Student: What surface does this 65-residue minibinder cover? Its target is a ToxN/AbiQ family toxin from a type III toxin-antitoxin system of Eubacteriales.

Target: MKNNIKIYGVKDAYIKYLSQYQEHLFLHEGGTFGRKYIGTVLEINGFYYFAPLSSFKSKHKKMKESVDFIKIKDYAVININNMIPVPKEQLIEFDINAEKDPHYKFLLQAESREINRHKDRIRKNAEIVYNHKKRNKDSTPLAKRTNDFGLLEKKCREY

Starting binder: QSPLNYNGVPDDELTPEEQASARAFREKDEEEEANDPQAQYQEAQKEEDFGMGTQESREVLAEYQ

The two are predicted to dock like this:
């Protein structure tokens, strides 16, 4: 997969639907655009995966990176273990070029560019996390904190 | 001039006002994210798994599970 990773919103109704079947989904509603997601980080079996993006916080300075936890400079962190399958029609396009505040536009452009410097690692790690969960279910700490991709895929098809 | 980096703009071109505005937007996003207890749970779980747990992270885990 050679396409750049983009920033998206996800429709609130879809996130709430999935949250019935997966505990502790990122549920930031409201604000400018809700919780930011990035993708596509993985394409598998006709599903397209998107990982939540969070602002970089001071506590993150001390946390180590892991296969499922990627730091994007001091801009953001990516939680790959919390990625979800999202149908195209449930995505909300986030058009950085349409942002009216030039300083916020600059910040978003910087984030997007830095994310894409790491796109190969992000996508490789997403594949590793996906396969690790499928192989291990709940037998490892990583698998225990990772979304149940099989169940989410079933529920995504039913939505 | 500094070459364009992975930021797309040389760091030395940001005025203090531009830096303050960008920080303000990031802080706004952070405040909104603080109203997401499910995300707080997920981060607390990673802190514990990475051996970086704090009293605060353990309290978050206890409160939501």
């Amino acid at each position: 997969m050679k396409n750049n990773i983009k920033i998206y919103g996800v429709k609130d109704a879809y996130i709430k639907y999935l949250s019935q079947y997966q505990e502790h989904l990122f549920l930031h509603e409201g604000g400018t655009f809700g919780r930011k997601y990035i993708g596509t980080v993985l394409e598998i079996n006709g599903f397209y995966y998107f990982a939540p993006l969070s602002s970089f916080k001071s506590k993150h300075k001390k946390m180590k990176e892991s296969v499922d936890f990627i730091k994007i400079k001091d801009y953001a962190v990516i939680n790959i273990n919390n990625m979800i399958p999202v149908p195209k029609e449930q995505l909300i396009e986030f058009d950085i070029n349409a942002e009216k505040d030039p300083h916020y536009k600059f910040l978003l452009q910087a984030e997007s560019r830095e994310i894409n410097r790491h796109k190969d690692r992000i996508r490789k790690n997403a594949e590793i996390v996906y396969n690790h969960k499928k192989r291990n279910k709940d037998s490892t700490p990583l698998a225990k904190r990772t979304n149940d991709f099989g169940l989410l895929e079933k529920k995504c098809r039913e939505y | 001039q500094s070459p364009l980096n992975y930021n797309g703009v040389p760091d030395d071109e940001l005025t203090p006002e531009e830096q303050a505005s960008a920080r303000a937007f990031r802080e706004k996003d952070e405040e909104e994210e603080a109203n997401d207890p499910q995300a707080q749970y997920q981060e607390a779980q990673k802190e514990e798994d990475f051996g970086m747990g704090t009293q605060e992270s353990r309290e978050v885990l206890a409160e939501y599970q």

Tutor: Its two helices and their flanking loops cover a surface that mixes positive charges, including target R35, K57 and K59, with hydrophobic patches around F26, F69 and F106. Every structure and outcome here comes from a prediction, and none is measured.

Student: Binder E33, in the first helix, forms salt bridges with target R35 and K57 and hydrogen bonds with S55. So if I introduce E33->R, does binding go down?

Tutor: Yes, predicted binding drops, and the mutant cannot be placed reliably. Arginine probably meets repulsion where glutamate finds opposite charges.

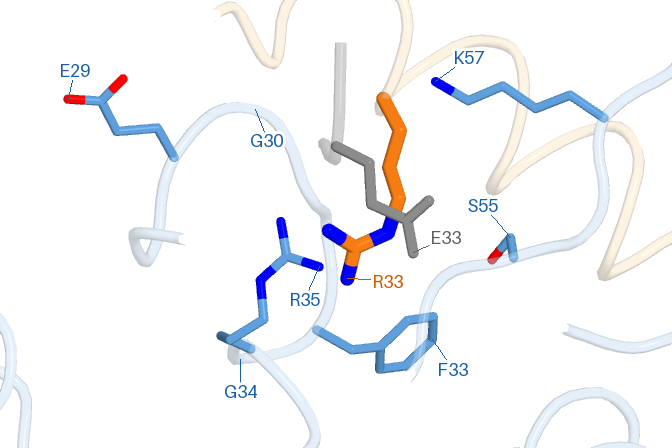
E33->R near target R35, S55 and K57, with the old side chain gray, the new one orange and target residues blue. Dashes in these pictures mark polar contacts in a single prediction; the text counts only contacts that most of the models share.

Student: Binder N5 grazes target R113, while binder D36 pairs with target R35 and bonds to the L27 and H28 backbone. Would N5->W with D36->M outcompete the parent sequence?

Tutor: No, it is expected to lose badly, with no dependable pose. Losing the aspartate's polar contacts may matter, but neither replacement is isolated.

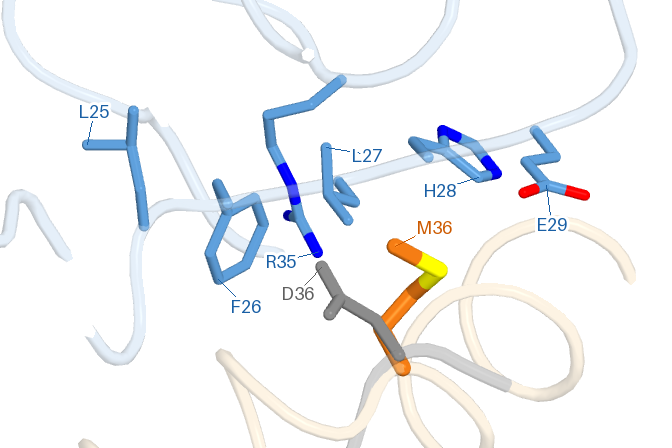
D36->M near target L27, H28 and R35.

Student: Binder A39, in the second helix, rests against target F26. Is A39->M predicted to strengthen or weaken binding?

Tutor: Predicted to weaken it. The binder's placement becomes uncertain, perhaps because methionine is too long for this space.

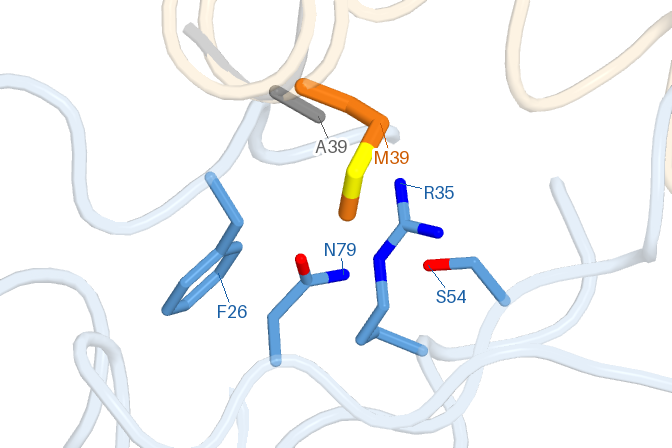
A39->M beside target F26 and R35.

Student: Binder D29, in the first helix, pairs with target K36. If I introduce D29->R, does binding go down?

Tutor: No, predicted binding rises greatly. The binder shifts, and arginine forms a salt bridge with target E111 and hydrogen bonds with S55 and the Y75 backbone. Its reach and charge probably make these partners available. This mutant becomes the parent sequence.

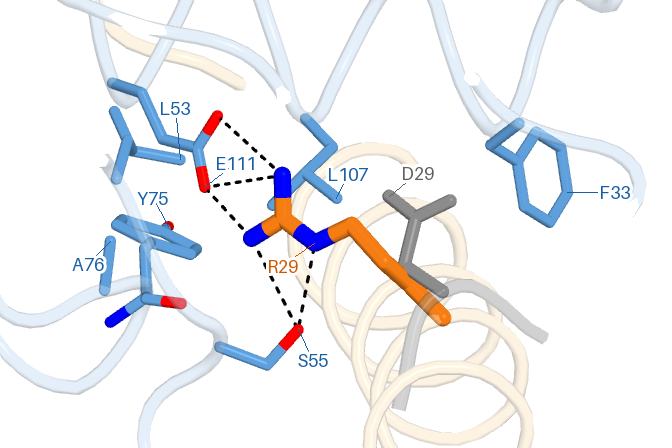
D29->R among target S55, Y75 and E111.

Student: Binder E13, R26 and D36 pair with target R117, D74 and R35, respectively. Would E13->D, R26->W and D36->N together beat the parent sequence?

Tutor: No, they are predicted to lose heavily. No trustworthy pose emerges, and disturbing three charge pairs at once is a plausible cause.

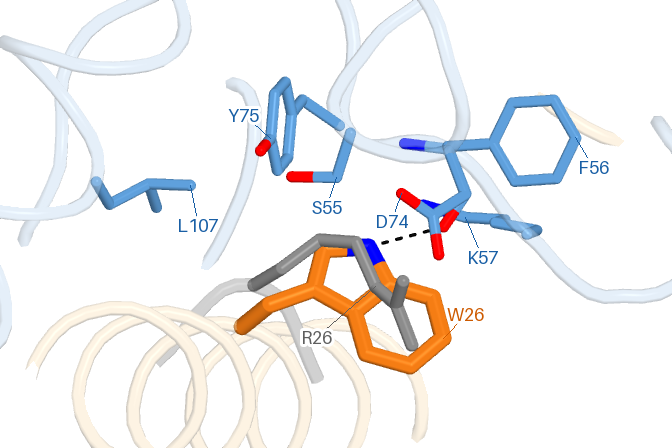
R26->W near target F56, D74 and Y75.

Student: Binder E43, in the second helix, bridges target K57 and K59 and bonds to H60. Does E43->D strengthen or weaken predicted binding?

Tutor: It weakens it sharply. Of those partners, aspartate keeps only K57. Its shorter reach may be a handicap in this parent sequence.

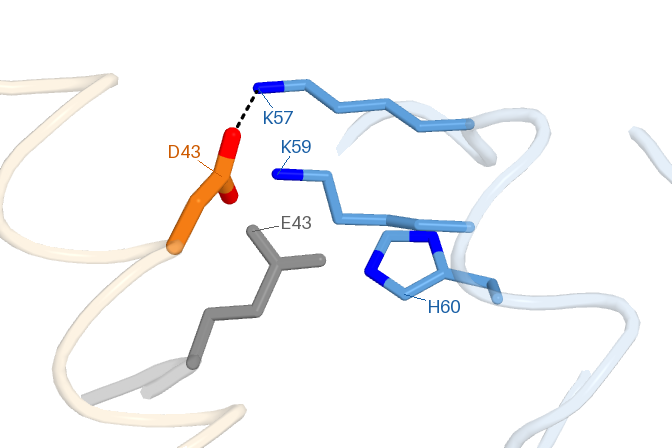
E43->D beside target K57, K59 and H60.

Student: One turn along, binder E47 pairs with target K59 and touches M63. With E47->L, does binding go down?

Tutor: No, modelled binding holds steady. Leucine keeps the M63 contact, so the salt bridge seems dispensable, or hydrophobic packing compensates. The parent sequence stays.

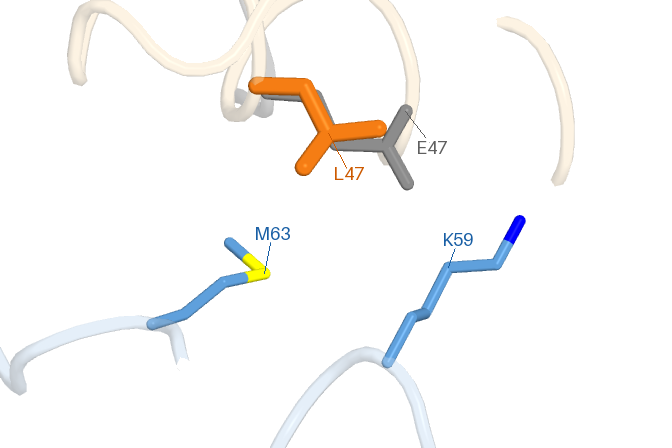
E47->L beside target K59 and M63.

Student: Binder R23 pairs with target D74, and binder F50 nestles against target M63, S66 and F69. Would R23->V with F50->Y outcompete the parent sequence?

Tutor: No, it is predicted to lose. Tyrosine adds hydrogen bonds to target S66 and D68, but valine finds no lasting partner. The lost salt bridge or the cost of burying a hydroxyl could be responsible.

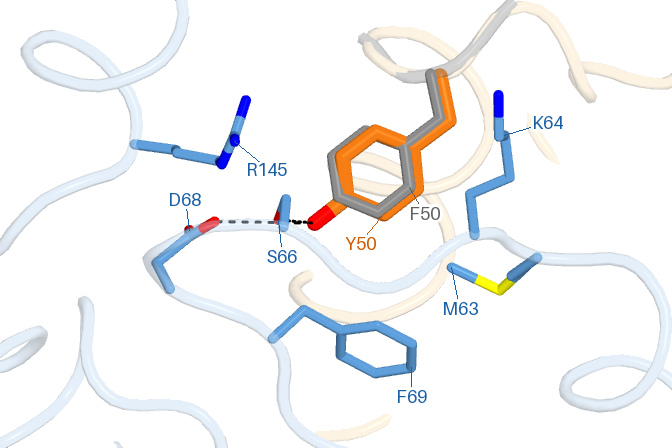
F50->Y among target M63, S66, D68 and F69.

Student: Binder loop residues G8 and D12 bond through their backbones to target N97 and R113, and binder Q45 brushes target R145. Are G8->I, D12->H and Q45->K together predicted to strengthen or weaken binding?

Tutor: To weaken it greatly. Both backbone bonds survive and the lysine touches target H24, so these contacts don't explain the loss.

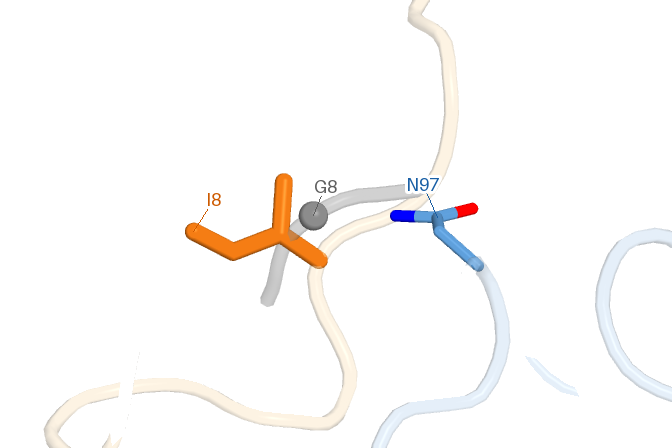
G8->I beside target N97.

Student: Binder R29 engages target S55, Y75 and E111. So if I introduce R29->Y, does binding go down?

Tutor: Yes, predicted binding falls steeply. Tyrosine instead lies against target F33 and K36 and bonds to the G34 backbone, apparently a poor exchange for a bulky residue here.

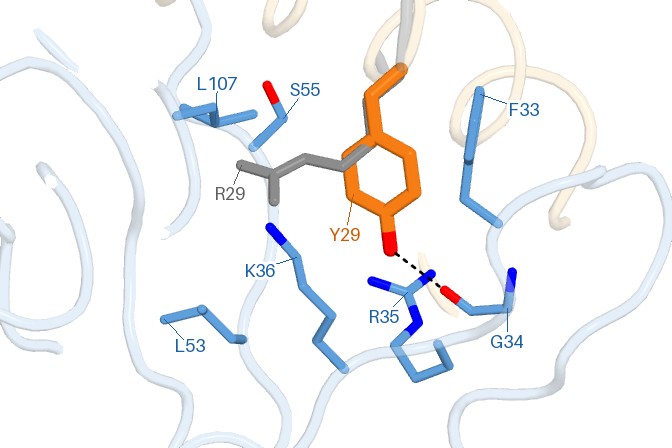
R29->Y near target F33, G34, K36 and S55.

Student: Binder Y6, in the opening loop, touches target N4 and N116. Would Y6->F outcompete the parent sequence?

Tutor: Plausibly not; they look evenly matched in the prediction, and the parent sequence stays. Phenylalanine makes no persistent contact, suggesting that the tyrosine's packing contributes little.

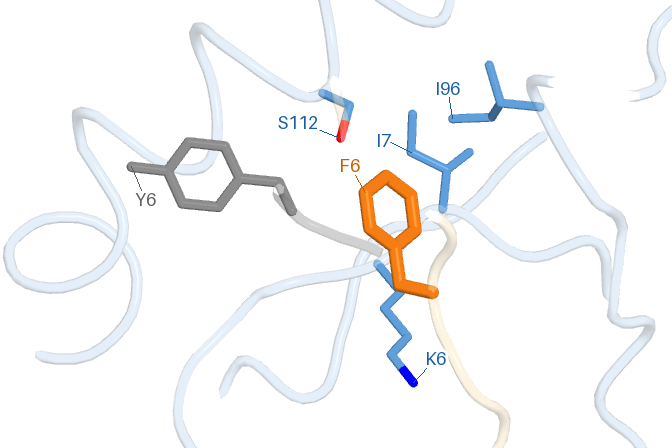
Y6->F near target K6, I7 and I96, with the old binder laid onto the new pose.

Student: Binder E18 leans on target F106, and binder D36 holds target R35 and L27. Does E18->L with D36->M strengthen or weaken predicted binding?

Tutor: It weakens it severely, leaving no reliable pose. All three mutants replacing D36 fare badly, which hints that its charge matters, though each carries other replacements.

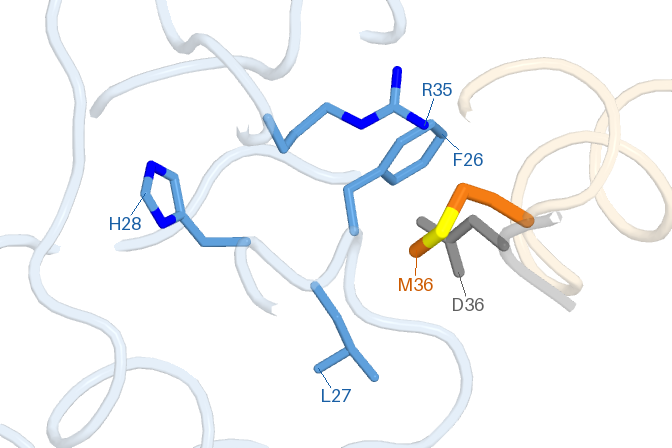
D36->M near target F26, L27 and R35.

Student: Binder N5 now has no stable partner, and binder A39 still touches target F26. With N5->D and A39->V, does binding go down?

Tutor: No, predicted binding goes up, and both enter the parent sequence. Aspartate just grazes target N4, valine keeps the F26 contact, and binder N7 gains bonds to the backbone of target I7 and I96. Compact valine may fit where methionine cannot, but either replacement could supply the gain.

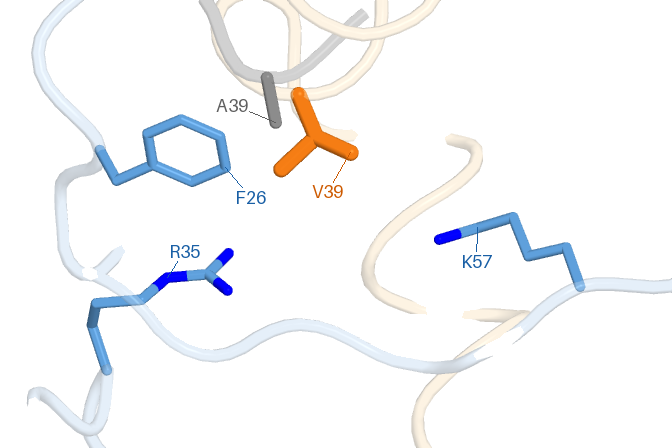
A39->V beside target F26, R35 and K57.

Student: Binder A34 makes no lasting contact, while binder E43 bridges target K57 and K59. Would A34->E with E43->D beat the new parent sequence?

Tutor: No, it is expected to lose. The new glutamate finds no partner, while aspartate keeps both bridges and bonds to target H60. Binder E33 loses its bridge to target K57, which may contribute.

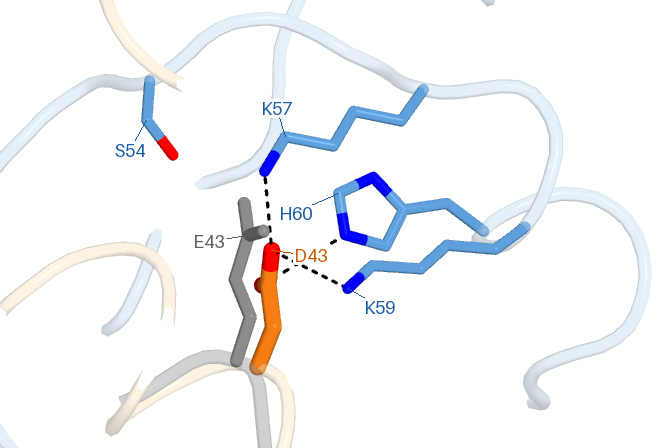
E43->D near target S54, K57, K59 and H60.

Student: In the first helix, binder F25 touches target F33, D101, H103, Y104 and L107. Binder R29 holds target S55, Y75 and E111, and binder E30 touches target K57. Are F25->S, R29->G and E30->A together predicted to strengthen or weaken binding?

Tutor: Predicted to strengthen it, and all three join the parent sequence. Serine keeps target H103 and L107, glycine hardly reaches S55, and alanine touches K57 while its backbone bonds to S55. Smaller side chains may let the helix settle closer, offsetting the arginine's lost bonds, but no single replacement can be credited.

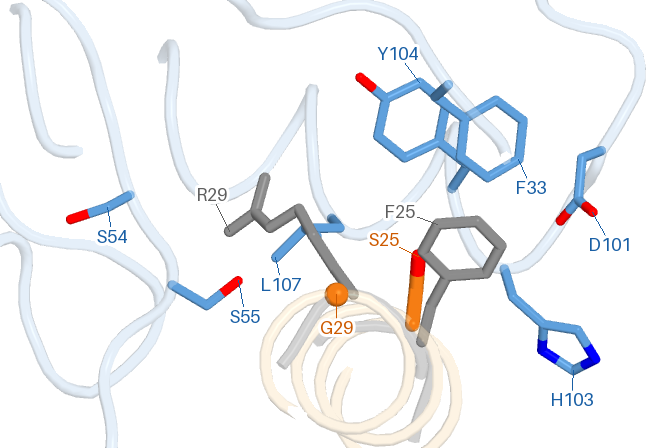
F25->S and R29->G near target S55, H103 and L107.

Student: Binder E43 still bridges target K57 and K59, and binder F50 contacts target M63, S66, F69 and R145. If I introduce E43->D and F50->W, does binding go down?

Tutor: Yes, predicted binding drops a long way. Tryptophan keeps the same neighbours, while aspartate loses target K57 and gains H60. The missing bridge or the larger ring could be the cause.

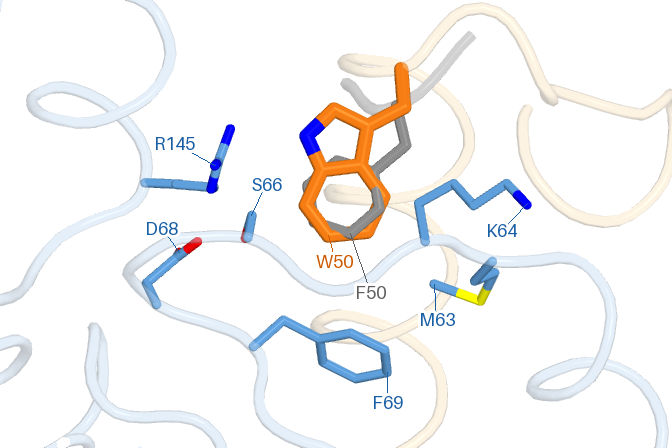
F50->W among target M63, S66, F69 and R145.

Student: Binder Y6 touches target N4 and N116, and binder E43 has its two target lysines. Would Y6->E with E43->D outcompete the parent sequence?

Tutor: Plausibly not; they are predicted to be about level, so neither is kept. Glutamate bonds to the target N4 backbone, and aspartate holds both lysines and H60. Aspartate's cost may depend on context, or Y6->E may offset it.

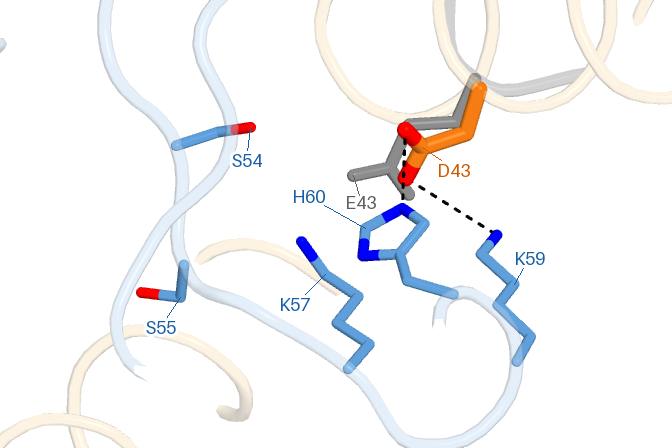
E43->D near target S55, K57, K59 and H60.

Student: Which design is best overall?

Tutor: The one carrying N5->D, F25->S, D29->G (by way of arginine), E30->A and A39->V. It is predicted to bind far better than the start, with a confidently modelled interface.

Final binder: QSPLDYNGVPDDELTPEEQASARASREKGAEEEANDPQVQYQEAQKEEDFGMGTQESREVLAEYQ

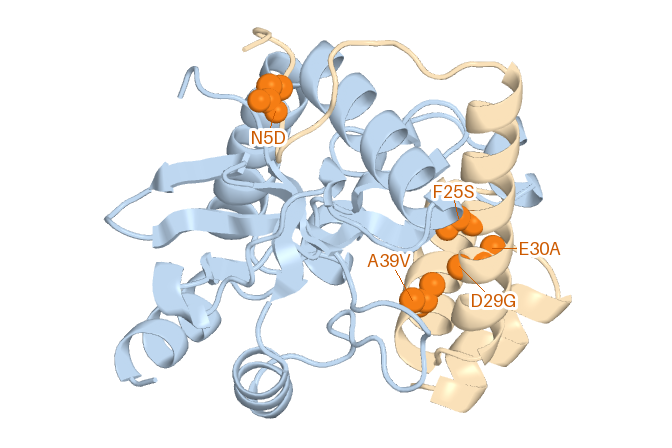
The final complex, with the target pale blue, the binder pale orange and side chains that differ from the start as orange spheres.

Student: What does this target want from a binder?

Tutor: The predictions favor acids facing its positive charges: binder E33 and probably D36 at target R35, and binder E43 between target K57 and K59. They favor a compact hydrophobic residue at binder 39 against target F26, and small residues together at binder 25, 29 and 30. With F25 and E30 still present, arginine at 29 does much better than aspartate or tyrosine.

The best design also keeps binder R23 and R26 against target D74, and binder F50 on target M63 and F69, though their separate contributions are unresolved. Binder positions 6 and 47 look tolerant. The predictions argue against arginine at 33, methionine at 39, tyrosine at 29 and, in most settings tried, shortening E43 to aspartate.